Fitting a nanobody to a sporulation and cell division repeat protein

How does a binder hold a surface that is partly greasy and partly charged? This site combines β-strands bearing hydrophobic side chains and an arginine with loops bearing lysines and polar amides. Covering the former means shedding water, while any charged group covered along the way needs a new partner.

The target is a sporulation and cell division repeat protein from Enterobacterales, possibly a single domain of it: MEPPKPKVEAPPAPKPEPKPVVEEKAAPTGKAYVVQLGALKNADKVNEIVGKLRGAGYRVYTSPSTPVQGKITRILVGPDASKDKLKGSLGELKQLSGLSGVVMGYTPN

The starting nanobody is: QVQLQESGGGLVQAGGSLRLSCAASRSIRNISGWNWYRQPPGMQRELVATIDSDGLILYADSVKGRFTISRDRARNTVYLQMNSLKPEDTGVYYCNALYDYGDSDDIYQYWGQGTQVTVSS

Modelled complex:
Amino acid sequence: MEPPKPKVEAPPAPKPEPKPVVEEKAAPTGKAYVVQLGALKNADKVNEIVGKLRGAGYRVYTSPSTPVQGKITRILVGPDASKDKLKGSLGELKQLSGLSGVVMGYTPN
Amino acid sequence: QVQLQESGGGLVQAGGSLRLSCAASRSIRNISGWNWYRQPPGMQRELVATIDSDGLILYADSVKGRFTISRDRARNTVYLQMNSLKPEDTGVYYCNALYDYGDSDDIYQYWGQGTQVTVSS
């Protein structure tokens, strides 16, 4: 599920990938949620936290997408259609990152 | 120094609308994002909406679908359009801007003085 594989082998021209999967093509354009985990200016620390969370299986991204030392980067977990699932993750997210997150509605710009 | 001033608050009936404005006294180049917070009576201040310089927009679940944050760069102003207001939306609304300071890991914030919103049934 997922484009899983930016972290895997990446030959550019195959199938699949990605395969949807079992998708029902019905576009899943419904509303989504994220955890806003924190905002940091230390790029190395951002990368460390992102790595820990991804290693634990979370979908994590940042805004801006490339952390720059001295500029604020927000760390976000998700998106996910289930706010309850994200709320259930807050404890583990705090344990892994040291940051207390808040579940927020996500609106693509 | 930069000052933020909120306006647009007031008394409104449930179901009504208000538009809050937050004007900065001058342009701030290093603002990474803008936030609206609110403080309901007797409660702690809570985040309501965020718009950052990369276009990320987030809302608290309690206002999602009813409130819209937007920014006018030319006027150094951020807005909060509040529709379908409920008595639970009553509180003091604060504008907040986060900015980068190049030499420090500290994140510095500008806060407005607040504008009262009261929603009657």

All structures and outcomes here are computed predictions, and none comes from an experiment. Residues are numbered sequentially along each chain, not by an antibody scheme.

At the start, the binder's CDR2 and nearby framework lie against the target's strands, with binder Y59 pairing backbone to backbone with target G105 and binder D52 forming a salt bridge with target R74. CDR3 reaches the target's loops around K41 and I72.

What does S104→D do in the binder's CDR3? The design ranks higher and becomes the best design so far. Serine and aspartate both hydrogen-bond to target K41 through the backbone, while the pose shifts and binder I107 loses its packing on target A39. A negative charge near a lysine may help, but no salt bridge appears, so the contacts leave the cause open.

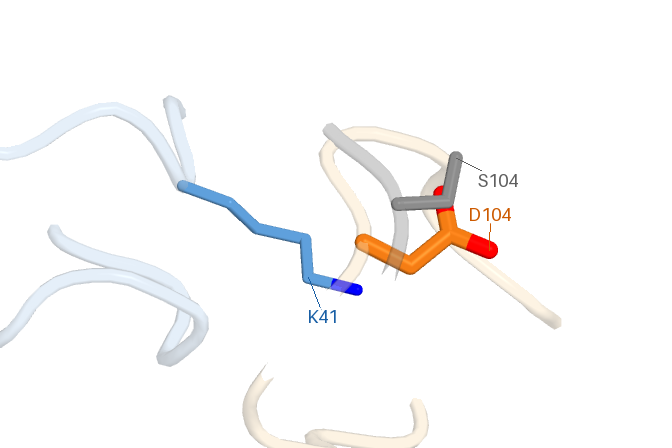
Binder edit S104→D beside target K41, with the old side chain gray, the new one orange and target residues blue. Only one of the repeated predictions is pictured each time, with dashes for its possible hydrogen bonds; the description keeps to bonds found in a majority of the models.

What happens when CDR1 acquires a side chain through G33→V? The result is a predicted gain, and the edit is kept. Glycine hardly reaches target R74, whereas valine packs against it. The pose adjusts: binder T50 now hydrogen-bonds to R74, binder D52 packs on it, and binder D105 bonds to target N42. Arginine has a hydrocarbon stem beneath its charged tip, and valine plausibly helps hold that side chain where polar partners can meet it.

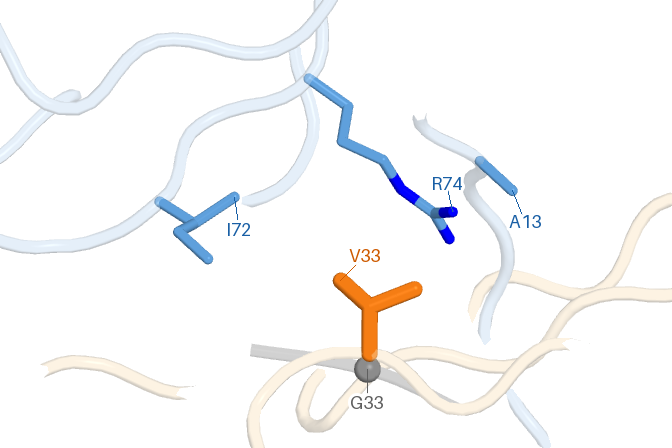
G33→V with target A13, I72 and R74, the old binder laid onto the new pose.

How do D106→E and Y108→I fare together in CDR3? This design ranks higher, so both edits join the best design so far. Position 106 keeps its backbone hydrogen bond to target K41, and neither residue at 108 has a steady target contact. The pose shifts, and binder K64 recovers a hydrogen bond to the backbone of target A32 that it had at the start. The benefit may be indirect, and neither edit can be credited alone.

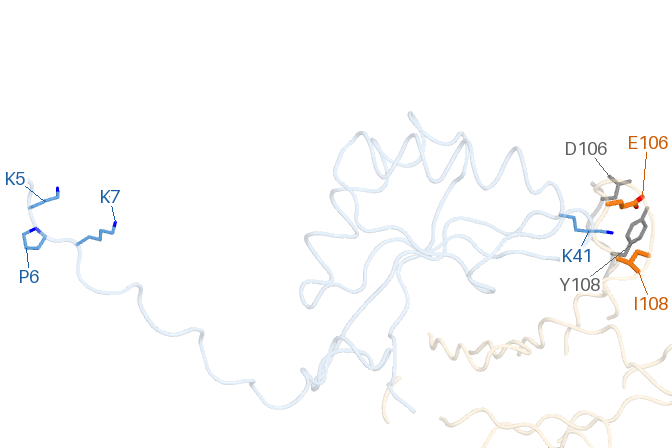
D106→E and Y108→I with target K5, P6, K7 and K41.

Is there a place for an aromatic ring in CDR3, with D100→Y? The design suffers a large predicted loss. Aspartate packs on target K71 and I72 and hydrogen-bonds to the I72 backbone. With tyrosine, the binder cannot be placed reliably, so its new contacts are unknown. A small acid probably suits this lysine-bearing loop better than a bulky neutral ring.

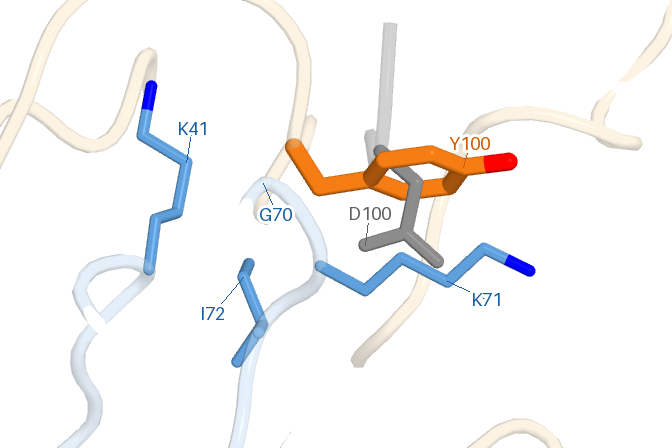
D100→Y with target K41, G70, K71 and I72.

What about lengthening another CDR3 acid, with D105→E? The ranking hardly moves, and aspartate stays. Glutamate preserves the hydrogen bond and packing with target N42 but drops the bond to target Q69. That suggests the Q69 bond is dispensable as long as N42 remains engaged.

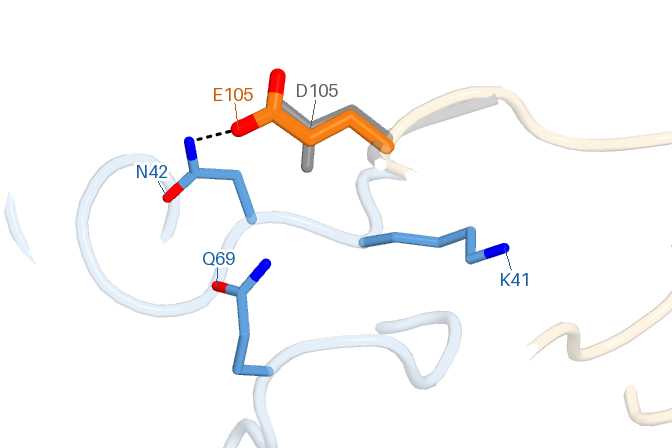
D105→E with target K41, N42 and Q69.

What comes of putting an acid beside the target's arginine, with T50→E in CDR2? This design ranks far lower. Threonine hydrogen-bonds to and packs on target R74; glutamate packs there too, makes a salt bridge with it and bonds to target Q36. Although binder S32 gains packing on target I72, binder L56 comes away from target S63 and L76, and binder Y59 from target T107. The longer side chain seems to disturb how CDR2 sits, at a cost the salt bridge does not repay.

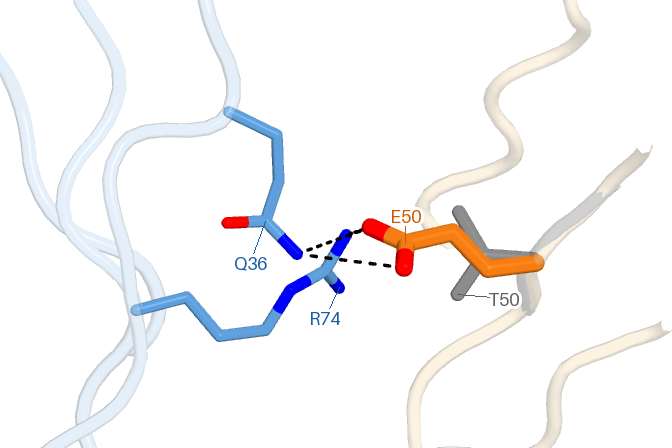
T50→E with target Q36 and R74, the old binder laid onto the new pose.

Does length matter for the acid already paired with that arginine, as in D52→E? It does: the predicted loss is large. Aspartate in this CDR2 position hydrogen-bonds to target S63 while packing on and forming a salt bridge with target R74. The glutamate design has no dependable binding arrangement. Since the charge is unchanged, the likely problem is an extra methylene that carries the carboxylate out of register with its partners.

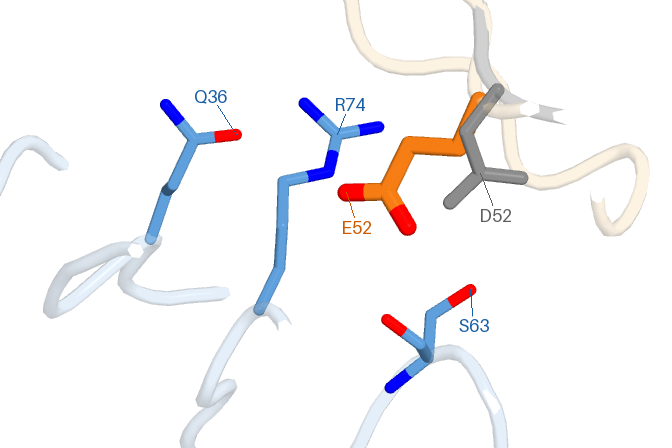
D52→E with target Q36, S63 and R74, the variant laid onto the earlier design's pose.

What is a CDR2 hydroxyl worth, judged by Y59→F? The design ranks about level, and tyrosine is retained. Phenylalanine loses the packing on target T107 but keeps the backbone hydrogen bond with target G105. That bond needs no particular side-chain atom, which may be why the hydroxyl can go.

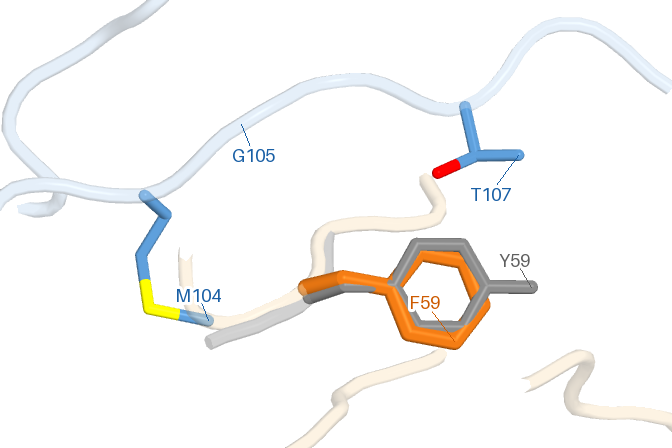
Y59→F with target M104, G105 and T107.

How does CDR1 respond to a charge, with S32→D? The design falls far lower in the ranking. Serine only grazes target I72, while aspartate packs against it. More contact need not be good contact: a carboxylate pressed against isoleucine probably gives up water without receiving a polar partner in return.

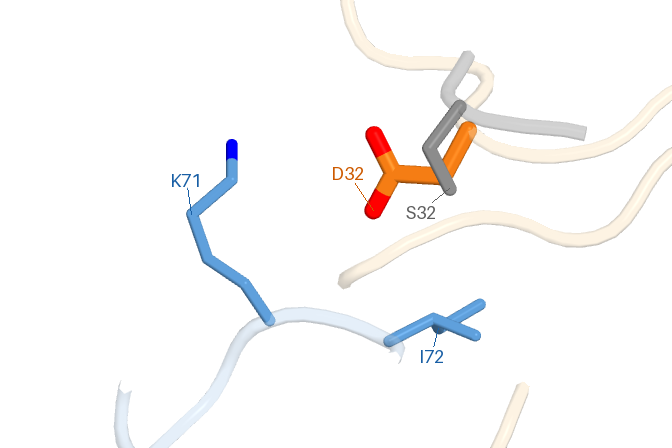
S32→D with target K71 and I72.

What if CDR3 presents a ring to the target's amides, through D105→Y? A predicted loss follows. Aspartate's hydrogen bonds to target N42 and Q69 disappear, and tyrosine scarcely touches N42, although binder D103 picks up a backbone bond to target K41. Taken with the tolerated glutamate, this points to a preference for an acid that can bond to N42.

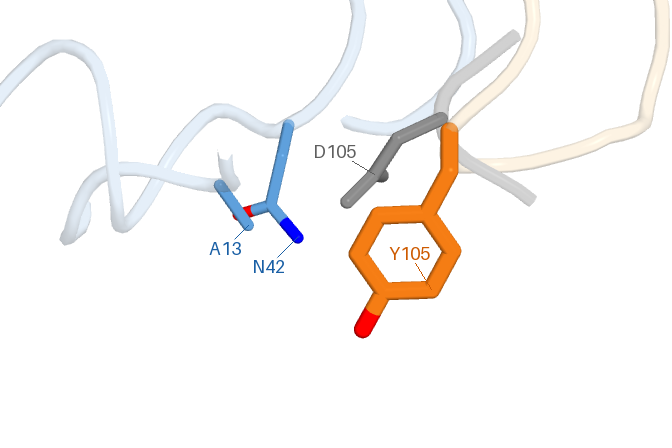
D105→Y with target A13 and N42, the old binder laid onto the new pose.

Where do D104→S and I107→V, both in CDR3, leave the design? It ranks lower than the best design so far. The pose shifts, and the restored serine makes a backbone hydrogen bond to target K41, which the aspartate by now only brushes. Valine keeps isoleucine's packing on target K41 and I72 but no longer reaches A39 and L40. Both the thinner packing and the reversal of an earlier gain could contribute.

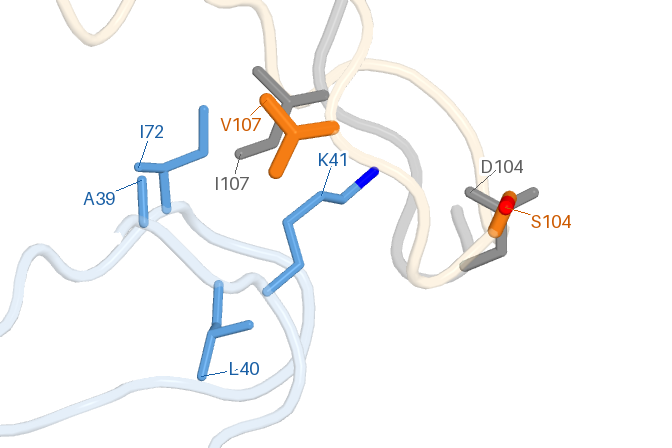
D104→S and I107→V with target A39, L40, K41 and I72.

What is the effect of moving a CDR3 charge, with G102→D and D105→L? The pair brings a predicted loss. Position 102 trades a faint contact with target K41 for an equally faint one with target G70. Leucine at 105 packs on K41 and gives up the hydrogen bonds to target N42 and Q69, and binder Y59 leaves target T107. Losing N42 echoes the tyrosine design, but replacing the glycine may matter too.

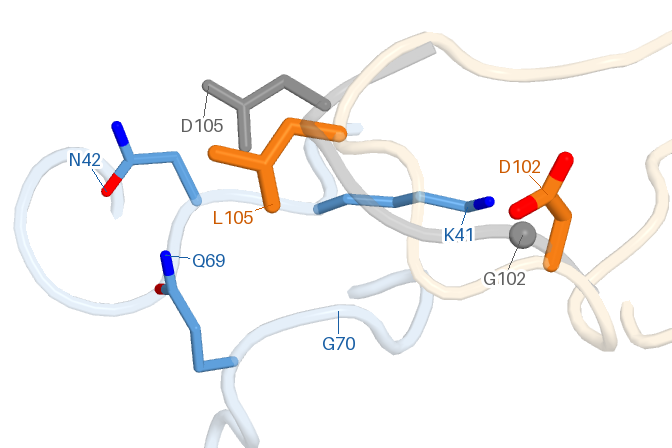
G102→D and D105→L with target K41, N42, Q69 and G70.

What does a charge reversal in CDR3, E106→R, change? The predicted binding is essentially unchanged, and glutamate stays. Arginine makes the same backbone hydrogen bond to target K41 as glutamate, and as aspartate before it. This position appears to work through its main chain, with little regard for charge.

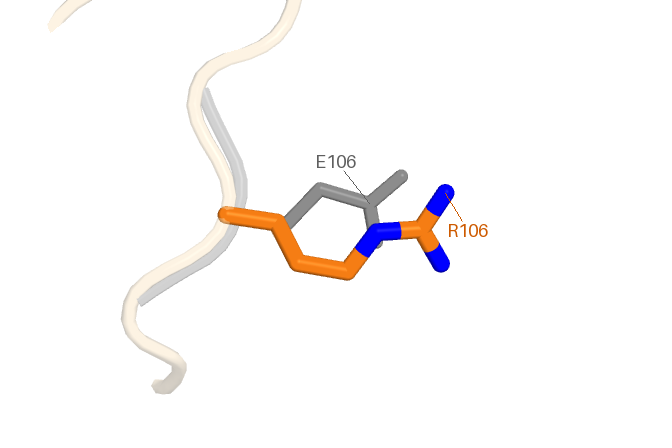
E106→R, with no target residue close enough to be drawn.

How does CDR2 take I57→V together with L58→N? The design ranks far lower. Isoleucine has only slight contact with target G105, Y106 and T107, whereas leucine packs on target V34, M104 and Y106. No trustworthy pose emerges after the edits. A polar amide on that hydrophobic patch is the likelier culprit, though the two edits are not separated.

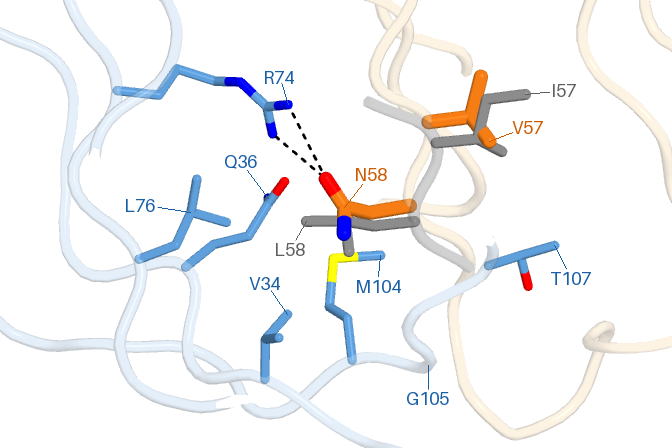
I57→V and L58→N with target V34, Q36, R74, L76, M104, G105 and T107.

What happens with G102→E alone in CDR3? The outcome is a predicted loss. Glycine lightly touches target K41, and glutamate finds no lasting contact. Binder D105 also stops packing on target N42, and binder Y59 on target T107. Both designs that replace this glycine rank lower, perhaps because the loop uses its backbone flexibility, or because another acid is unwelcome among so many.

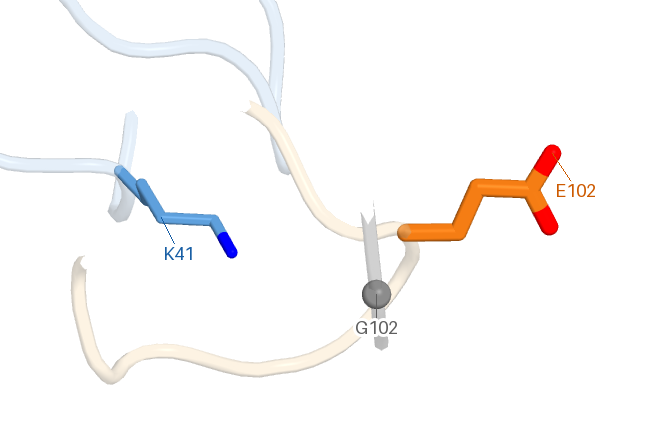
G102→E with target K41.

How does a neutral ring compare with threonine in CDR2, through T50→Y? It gives a large predicted loss. Threonine hydrogen-bonds to and packs on target R74, while the tyrosine design cannot be positioned with confidence. Glutamate and tyrosine differ in chemistry but both outsize threonine, so limited room is a reasonable inference.

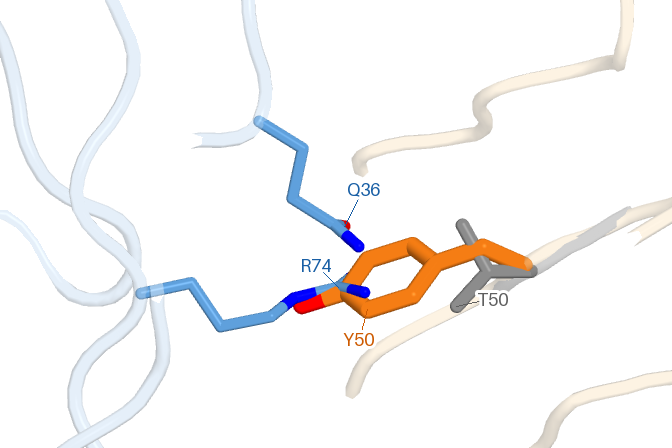
T50→Y with target Q36 and R74, the variant laid onto the earlier design's pose.

And what of Y101→D combined with I107→V in CDR3? This design ranks lower. Tyrosine's backbone hydrogen bond to target K41 fades to a marginal contact with aspartate, and valine again misses target A39 and L40. Binder S32 gains packing on target I72, while binder K64 loses its bond to target A32. The recurring loss of packing argues for isoleucine, although valine is never tried alone.

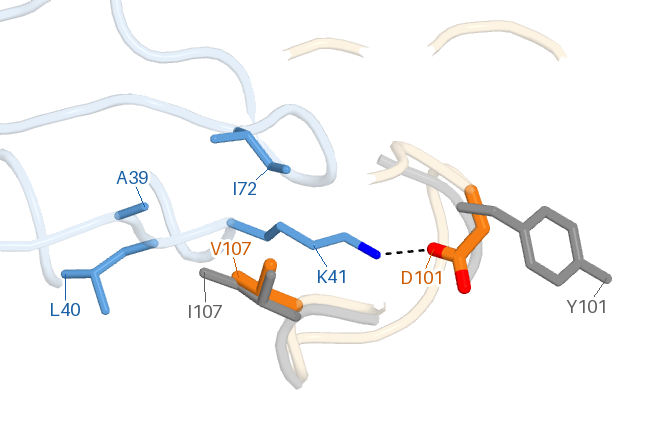
Y101→D and I107→V with target A39, L40, K41 and I72, the old binder laid onto the new pose.

The best design overall carries G33→V, S104→D, D106→E and Y108→I. It ranks far higher than the start, and its predicted interface is of moderate confidence.

Its sequence is: QVQLQESGGGLVQAGGSLRLSCAASRSIRNISVWNWYRQPPGMQRELVATIDSDGLILYADSVKGRFTISRDRARNTVYLQMNSLKPEDTGVYYCNALYDYGDDDEIIQYWGQGTQVTVSS

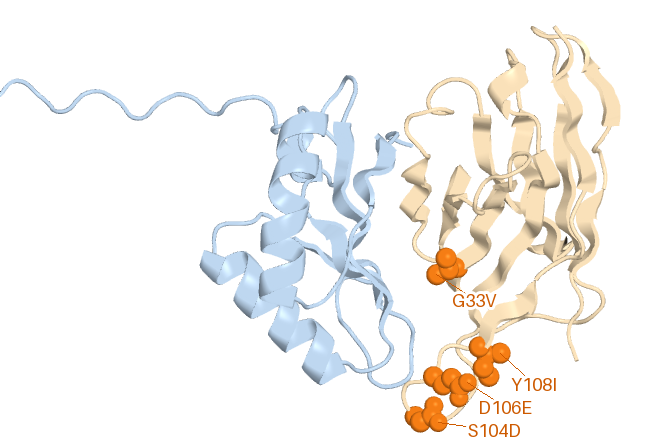
The final complex, target pale blue and binder pale orange, with side chains that differ from the start as orange spheres.

So what does this target want? The predictions favor a close fit around target R74, with binder V33 packing on it, a small polar T50 bonding to it and a short acid, D52, bridging it to target S63. Along the strands, they favor hydrophobic cover from binder L56 and L58 and backbone pairing at 59, where either tyrosine or phenylalanine serves. In CDR3, they favor D100 against target K71 and I72, an acid at 105 for target N42, and backbone bonds to target K41 from 101 and 106. They also lean toward aspartate at 104, glycine at 102 and isoleucine at 107. They disfavor larger side chains at binder positions 50, 52 and 100, an acid at 32 against target I72, and probably a polar residue at 58, even where an edit offers a new contact or salt bridge.